# Nanobody mutations against an ArsR family regulator

The target is an ArsR family transcriptional regulator from Roseibium aggregatum.

Target sequence: MDHPADHIFRTLADPTRRRLFEHLCIEGEQTVVALTKRAGVSQPAVSKHLAILKKCGLVSGQIAGRETRYSAQTKALVPLVDWTRRMSGFWESKLDSLEDLLGKMDQ

Starting nanobody, numbered sequentially along the chain: QVQLAETGGGLVQPGGARTLSCAASESLSDIVFMGWYRQAPGKPRELVAEILDEDDIKYGDSLKGRFTISRDNAANTVNLQMNNLAPEDTALYYCNAELFGVDADYEYWGQGTQVTVSS

Modelled complex:
């Protein structure tokens, strides 16, 4: 069974894909050429990274004339956000248990 | 280990058609590009077609729309429909699977299937 967040984790594990997604979130719709200026990798590599981001649903592409303009689809992050919130709650429960243990050790 | 098995090669008449099929021995990650490369004797290996999914397909420059790649993730296969074959298309055709990105890029190659277009 594929957990919904698994695709997101795999896709964003790559630092270049993560930075490309962040740039789209912060700066809005961009072309491959514009993204390549800050990517630190070749334009063909940027194009492959964008294809993977699109397959995961994290970006969408719109054809505008001779080029494609890419946008972040931040609602696709919901499974990751949900996972993170569940783990944070679990961790806080573990911290509360440790505090209780440390308090008992003062006896 | 992933194994790629090509089928569909053989001898074909000029103007004929062929479908090559490549089966992966197991399910591949959804960020794996699959494709076909070919190598004629004395020439470098060249891209024929590469596919991530229906929306992300790339073809080699010299094919002039004669070839069509498709991928069936449920069957772990990639197919290459070749039409209007000419002697220049005679080559050993290799199936390829490539994981792109942070996990040190890995590639799997098939053993190749020969397509021979009679002159």
């Amino acid at each position: 069974m594929d957990h919904p967040a698994d695709h997101i984790f795999r896709t964003l594990a790559d630092p270049t894909r993560r930075r490309l997604f962040e740039h789209l979130c912060i700066e809005g719709e961009q072309t491959v050429v514009a993204l390549t200026k800050r990517a630190g990798v070749s334009q063909p590599a940027v194009s492959k990274h964008l294809a993977i981001l699109k397959k995961c649903g994290l970006v969408s592409g719109q054809i505008a004339g001779r080029e494609t303009r890419y946008s972040a689809q931040t609602k696709a992050l919901v499974p990751l956000v949900d996972w993170t919130r569940r783990m944070s709650g679990f961790w806080e429960s573990k911290l509360d248990s440790l505090e209780d243990l440390l308090g008992k050790m003062d006896q | 280990q992933v194994q790629l098995a090509e089928t569909g090669g053989g001898l074909v008449q000029p103007g004929g058609a062929r479908t090559l099929s490549c089966a992966a021995s197991e399910s591949l990650s959804d960020i794996v590009f699959m494709g076909w490369y070919r190598q004629a004797p004395g020439k470098p290996r060249e891209l024929v077609a590469e596919i991530l999914d229906e929306d992300d397909i790339k073809y080699g420059d010299s094919l002039k729309g004669r070839f069509t790649i498709s991928r069936d993730n449920a069957a772990n296969t990639v197919n290459l429909q070749m039409n209007n074959l000419a002697p220049e298309d005679t080559a050993l055709y290799y199936c390829n699977a490539e994981l792109f990105g942070v996990d040190a890029d890995y590639e799997y190659w098939g053993q190749g299937t020969q397509v021979t277009v009679s002159s």

All structures and binding effects described here were computed, not measured.

Mutant 1. The starting nanobody, as the first template, received Asp30→Asn in CDR1, Lys58→Arg in CDR2 and Phe100→Leu in CDR3. Asp30 had hydrogen-bonded to the target's His7, and Lys58 had no lasting contact. Phe100 had lain against target Ala45, Lys48, His49 and Ile52, with a backbone hydrogen bond to Arg17. The predicted effect on binding was positive, and this mutant became the template. The nanobody shifted on the target: Asn30 grazed Arg10, Leu100 rested on Arg10, and Arg58 reached Lys48. Binder Val32 gained contact with target Ile52 as binder Ile31 and Leu52 lost it. Binder Val102 lost its backbone hydrogen bond to target Asp14, and binder Asp105 came near that like charge. The new seating may have fitted better overall, but no single mutation could be credited.

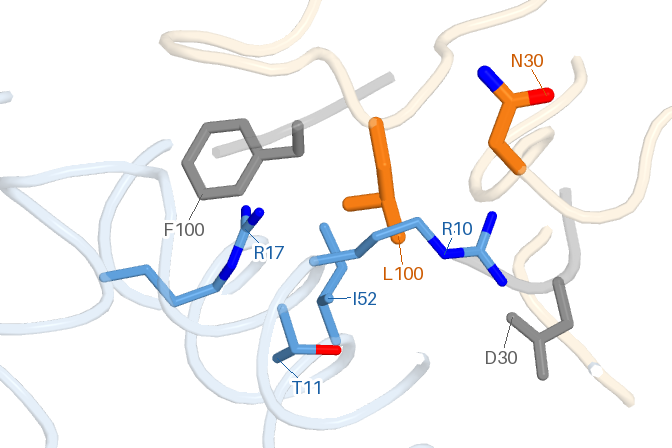
Phe100→Leu and Asp30→Asn near target Arg10, Thr11, Arg17 and Ile52, with the old binder laid onto the new pose, old side chains gray, new ones orange and target residues blue. Throughout, dashed lines are the polar contacts of just the one model drawn; the text counts only contacts that most of the models share.

Mutant 2. Phe33→Tyr added a hydroxyl to a CDR1 ring that sat against target Lys48, Ala51 and Ile52. This was predicted to diminish binding sharply, and no reliable complex emerged. That largely nonpolar patch may have offered the hydroxyl neither room nor a hydrogen-bond partner.

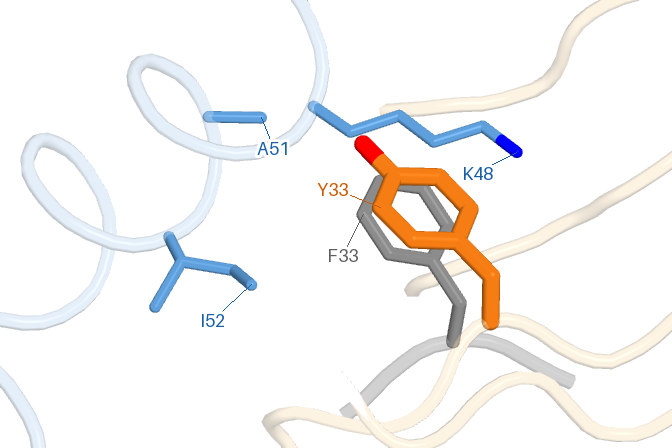
Phe33→Tyr beside target Lys48, Ala51 and Ile52.

Mutant 3. Leu100→Tyr, Asp103→Asn and Ala104→His were combined in CDR3. Leu100 had rested on target Arg10, Asp103 had brushed Ala13, Asp14 and Pro15, and Ala104 had just reached Asp14. The predicted effect was strongly negative, leaving the nanobody's placement uncertain. Two new rings might have crowded the loop, though the mutations were not separated.

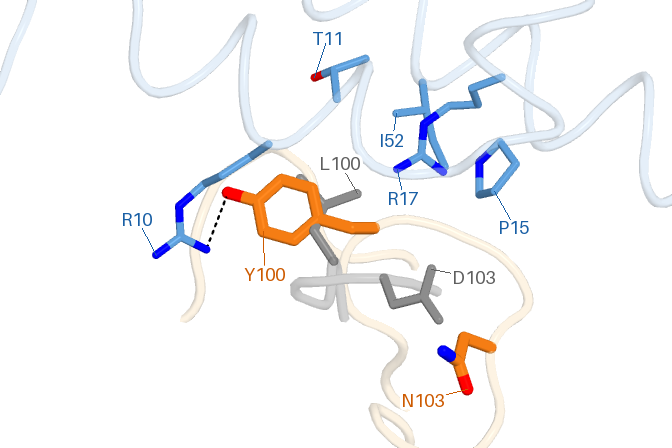
Leu100→Tyr and Asp103→Asn with target Arg10, Thr11, Pro15, Arg17 and Ile52.

Mutant 4. Leu52→Met altered a CDR2 residue lying against target Ala51 and Lys55. The swap was predicted to diminish binding. Methionine kept both contacts and added target Ile52, but binder Phe33 lost Ala51. The longer, more flexible chain may have disturbed its neighbor, so an extra contact did not mean a better fit.

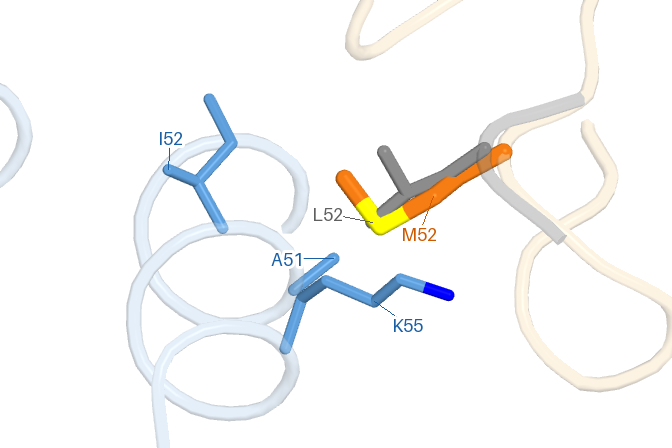
Leu52→Met against target Ala51, Ile52 and Lys55.

Mutant 5. Leu99→Val shortened a CDR3 residue that had no persistent contact with the target. Predicted binding was essentially unchanged, and the template was kept. Valine also stayed clear of the target, which probably explained the indifference.

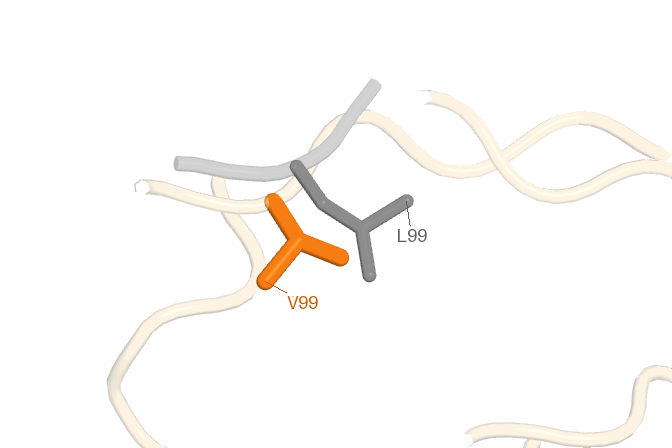
Leu99→Val, with no target residue near enough to draw.

Mutant 6. Phe33→Leu replaced the ring over target Lys48, Ala51 and Ile52 with a branched aliphatic chain. The predicted effect was heavily negative, and the complex could not be modelled with confidence. Hydrophobicity alone was apparently insufficient, and the patch seemed to need the ring's broad, flat face.

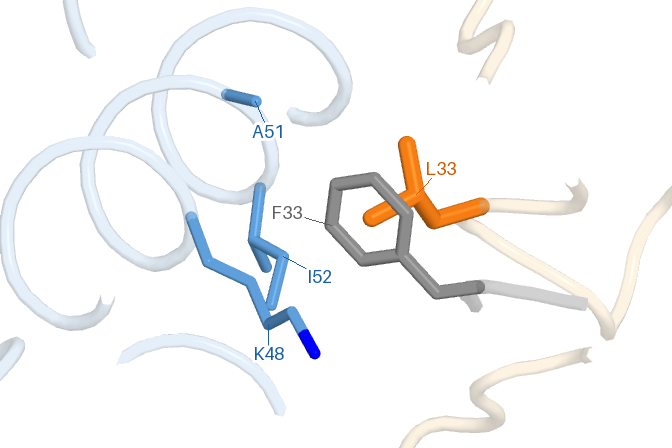
Phe33→Leu next to target Lys48, Ala51 and Ile52.

Mutant 7. Asn30→Arg, Glu98→His and Asp103→Val were made together. Asn30 had grazed target Arg10, Glu98 in CDR3 had formed a salt bridge with Lys48, and Asp103 had skimmed Ala13, Asp14 and Pro15. The trio was predicted to diminish binding greatly and gave no dependable pose. Losing the salt bridge and placing a positive charge near Arg10 were both plausible causes.

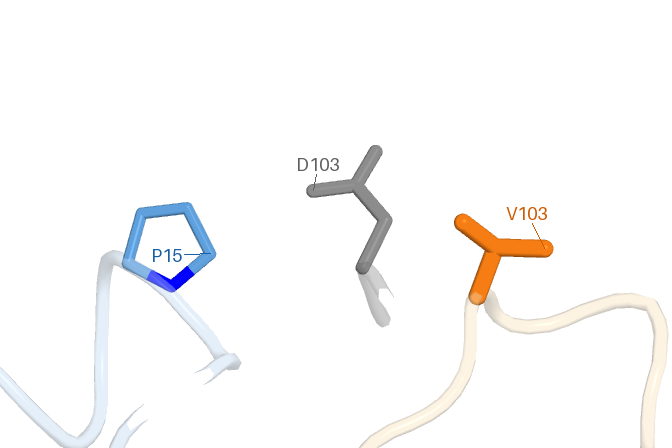
Asp103→Val near target Pro15, with the mutant laid onto the template's pose.

Mutant 8. Leu52→Asn put a polar amide where leucine had met target Ala51 and Lys55. The predicted effect was severely negative, with no convincing binding arrangement. Alanine's methyl group and lysine's hydrocarbon stem likely needed a nonpolar partner, and the methionine result suggested that its shape mattered too.

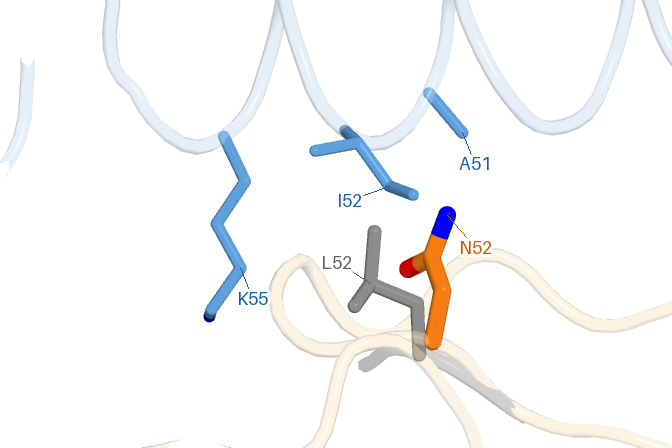
Leu52→Asn with target Ala51, Ile52 and Lys55, the mutant laid onto the template's pose.

Mutant 9. Glu98→Asp kept the charge that paired with target Lys48 but shortened the side chain by one methylene. This was predicted to diminish binding steeply, and the nanobody found no clear position. The salt bridge probably depended on glutamate's reach as well as its charge.

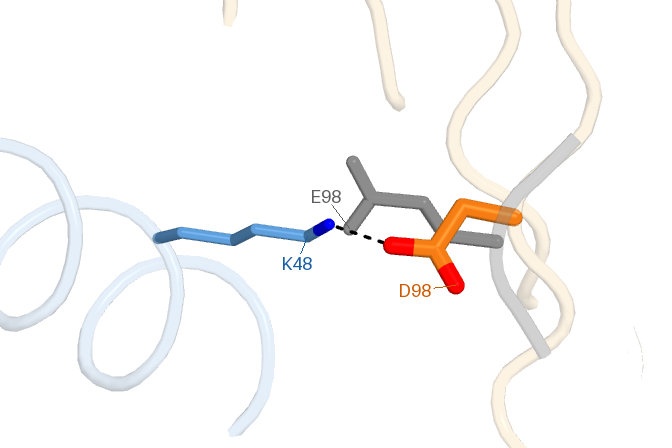
Glu98→Asp and target Lys48.

Mutant 10. Leu52→Asn was joined by Asp53→Gly and Gly101→Ile. Binder Leu52 had contacted target Ala51 and Lys55, Asp53 had formed a salt bridge with Lys55, and Gly101 had lightly touched Arg10 and Ala13. The predicted effect was strongly negative, and the pose was unresolved. Asn52 alone had done as much, so little could be learned about the other two mutations.

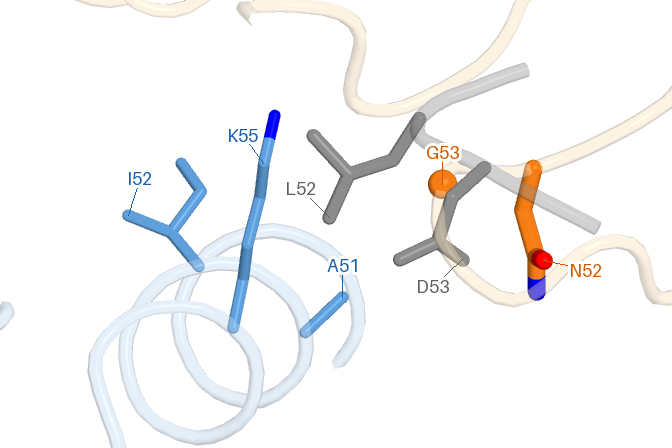
Leu52→Asn and Asp53→Gly beside target Ala51, Ile52 and Lys55.

Mutant 11. Asp103→Ser removed a charge from a CDR3 residue that only skimmed target Ala13, Asp14 and Pro15. The predicted effect was neutral, and the mutation was not carried forward. Serine made the same faint contacts, suggesting that the acid contributed little at this edge of the interface.

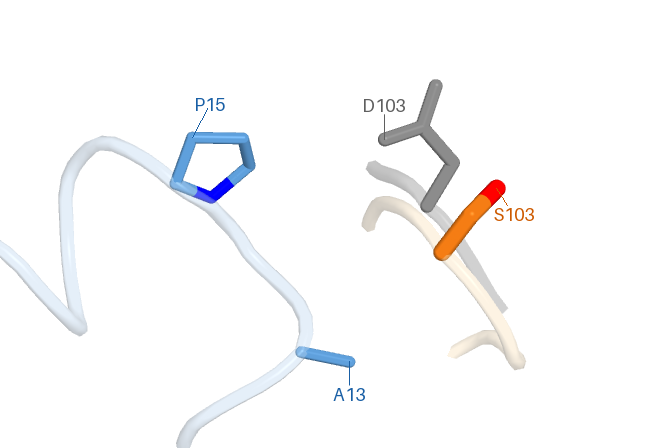
Asp103→Ser near target Ala13 and Pro15.

Mutant 12. Ala104→Gly removed a CDR3 methyl group from a residue in slight contact with target Asp14. The mutation was predicted to boost binding and entered the template. Gly104 lightly touched Ala13 instead, a difference too small to explain the gain. Glycine's greater backbone freedom may have let the loop settle more comfortably.

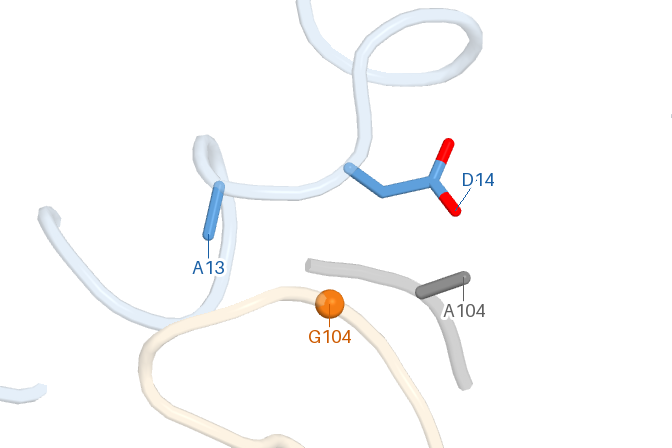
Ala104→Gly beside target Ala13 and Asp14.

Mutant 13. Glu98→Gly deleted the side chain that formed a salt bridge with target Lys48. The predicted effect was sharply negative, and no trustworthy pose remained. Together with the aspartate result, this pointed to a need for a full-length acid here, although glycine may also have loosened the base of CDR3.

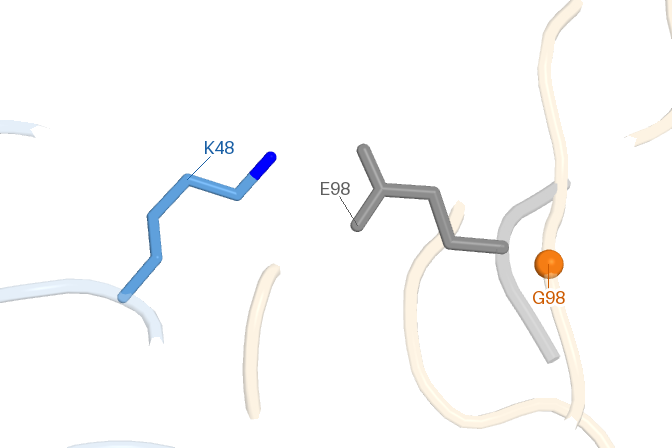
Glu98→Gly and target Lys48, with the mutant laid onto the template's pose.

Mutant 14. Phe33→Ser put a small polar residue in place of the ring covering target Lys48, Ala51 and Ile52. It was predicted to diminish binding drastically, with the docking left in doubt. Serine presumably left the patch uncovered. Like tyrosine and leucine, it suggested a close match to phenylalanine's size and shape.

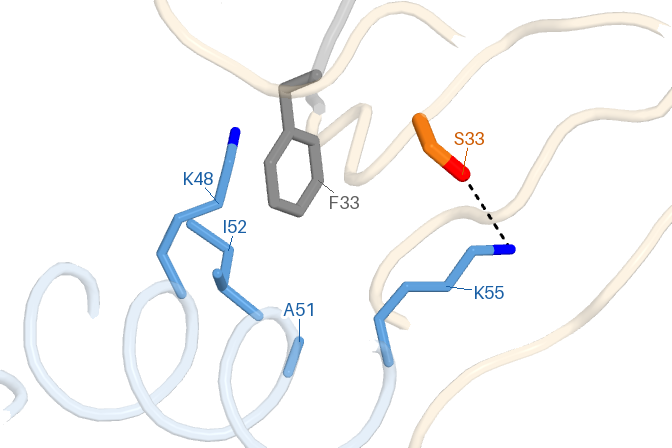
Phe33→Ser with target Lys48, Ala51, Ile52 and Lys55.

Mutant 15. Val102→Phe enlarged a CDR3 residue that had only glancing contact with target Arg10 and Ala13. The predicted effect was positive, and this mutant became the template. The ring settled against Asp6, Phe9 and Arg10 on the target's N-terminal helix. Binder Asn30 also closed onto Arg10, and Leu100 gained target Ile52. Phenylalanine probably covered aromatic and hydrocarbon surface beyond valine's reach, helping to seat the neighboring residues.

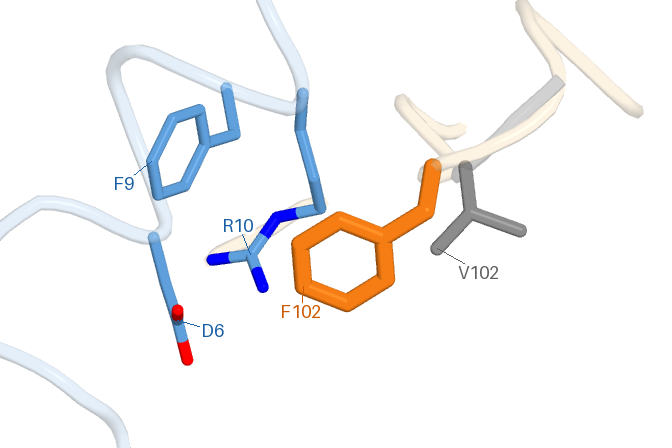
Val102→Phe against target Asp6, Phe9 and Arg10.

Mutant 16. Asp56→Gln in CDR2 accompanied Leu100→Trp and Gly101→Gln. Asp56 had touched target Ala51 and formed a salt bridge with Lys54. Leu100 had lain against target Arg10, Thr11 and Ile52, while Gly101 had brushed Arg10 and Ala13. The set was predicted to diminish binding markedly and yielded no credible complex. The lost charge pair, added bulk in CDR3, or both could have been responsible.

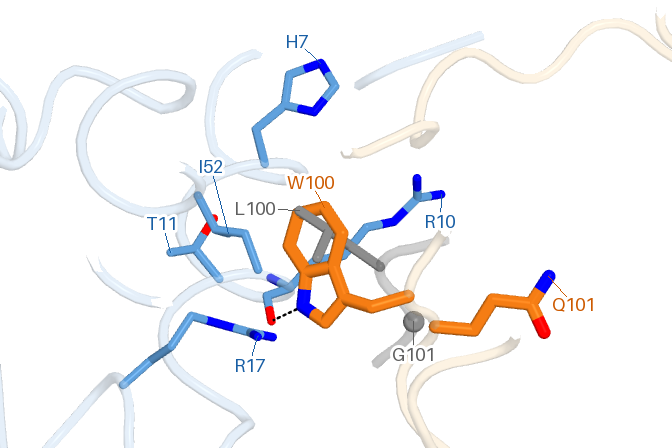
Leu100→Trp and Gly101→Gln near target His7, Arg10, Thr11, Arg17 and Ile52.

Mutant 17. Phe33→Asp, Asp56→Val and Gly101→Tyr spanned all three CDRs. Phe33 had covered target Lys48, Ala51 and Ile52, Asp56 had met Ala51 and paired with Lys54, and Gly101 had grazed Arg10 and Ala13. The predicted effect was deeply negative, with no well-defined pose. Given the earlier results at position 33, losing the ring was probably enough, but the other mutations may have contributed.

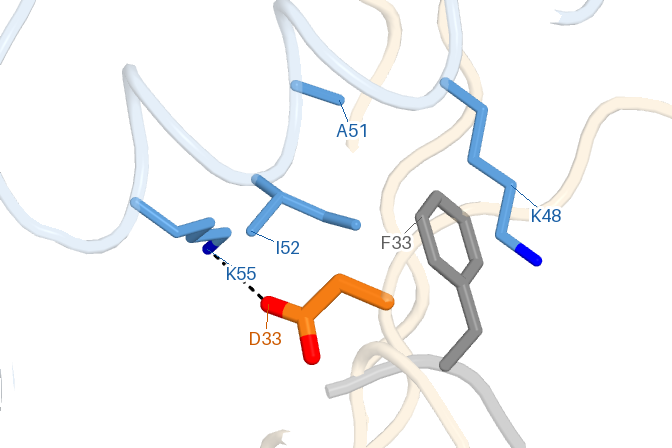
Phe33→Asp among target Lys48, Ala51, Ile52 and Lys55.

Mutant 18. Ser29→Glu introduced an acid at a CDR1 position in marginal contact with target Arg10. This was predicted to diminish binding substantially. Glu29 formed no salt bridge with the arginine, nor any other stable target contact. The contacts did not account for so large a loss.

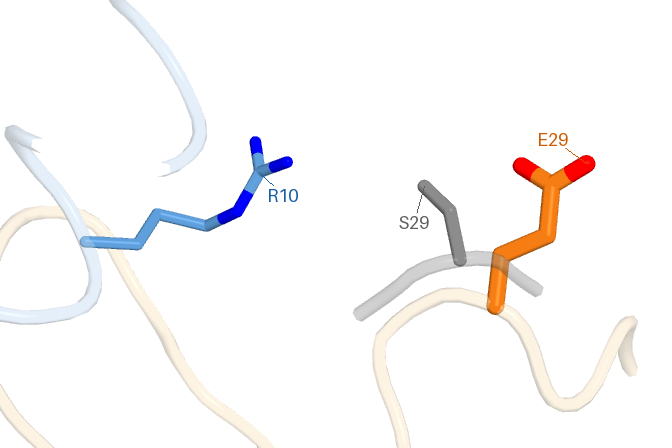
Ser29→Glu and target Arg10.

Mutant 19. Leu100→Asp placed a charge where leucine had nestled against target Arg10, Thr11 and Ile52. The predicted effect was strongly negative, and the nanobody could not be placed reliably. Despite the nearby arginine, this site apparently called for nonpolar packing, and stripping water from a carboxylate there would likely have been costly.

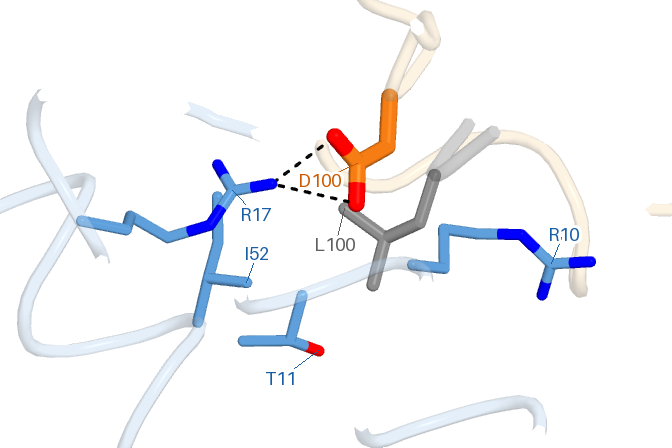
Leu100→Asp with target Arg10, Thr11, Arg17 and Ile52.

The best design overall was mutant 15, carrying Asp30→Asn, Lys58→Arg, Phe100→Leu, Val102→Phe and Ala104→Gly. It was predicted to bind far better than the starting nanobody, though its modelled interface reached only moderate confidence.

Final sequence: QVQLAETGGGLVQPGGARTLSCAASESLSNIVFMGWYRQAPGKPRELVAEILDEDDIRYGDSLKGRFTISRDNAANTVNLQMNNLAPEDTALYYCNAELLGFDGDYEYWGQGTQVTVSS

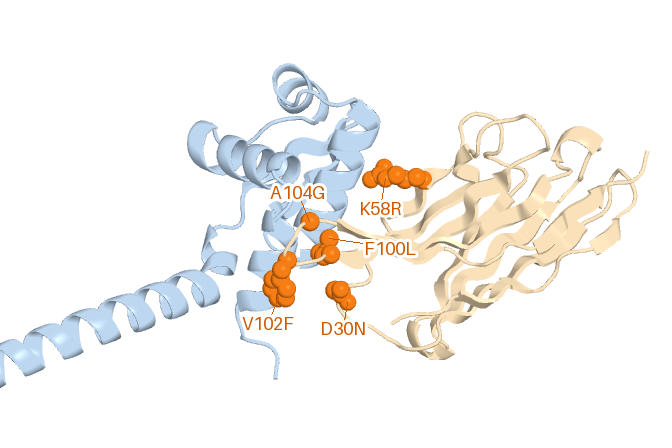
The whole final complex, with the target pale blue, the binder pale orange and side chains that differ from the start shown as orange spheres.

The predictions favored nonpolar packing flanked by well-placed acids. On the target helix bearing Lys48, Ala51, Ile52 and Lys55, they preferred phenylalanine at binder position 33 and leucine at 52, with Val32 also touching target Ile52. Binder Glu98 and Glu50 paired with target Lys48, and glutamate's length appeared essential at 98. Binder Asp56 paired with Lys54 and Arg58 hydrogen-bonded to the backbone of Ser47, though neither position was tested alone.

Along the target's N-terminal helix, the predictions favored an aromatic ring at binder position 102 and a moderately sized hydrophobic residue at 100, where leucine linked Arg10 and Thr11 to target Ile52. Glycine was preferred to alanine at 104. Binder Asn30 rested on Arg10, while Asp105 paired with Arg17 despite lying near target Asp14. Positions 99 and 103 tolerated valine and serine, respectively.

The predictions argued against replacing Phe33, Leu52 or Glu98, even with close relatives. They also disfavored adding acids at 29 or 100 merely because target Arg10 was close. Larger residues at 100 or 101 appeared only in poorly performing combinations, so they remained suspect without being individually ruled out.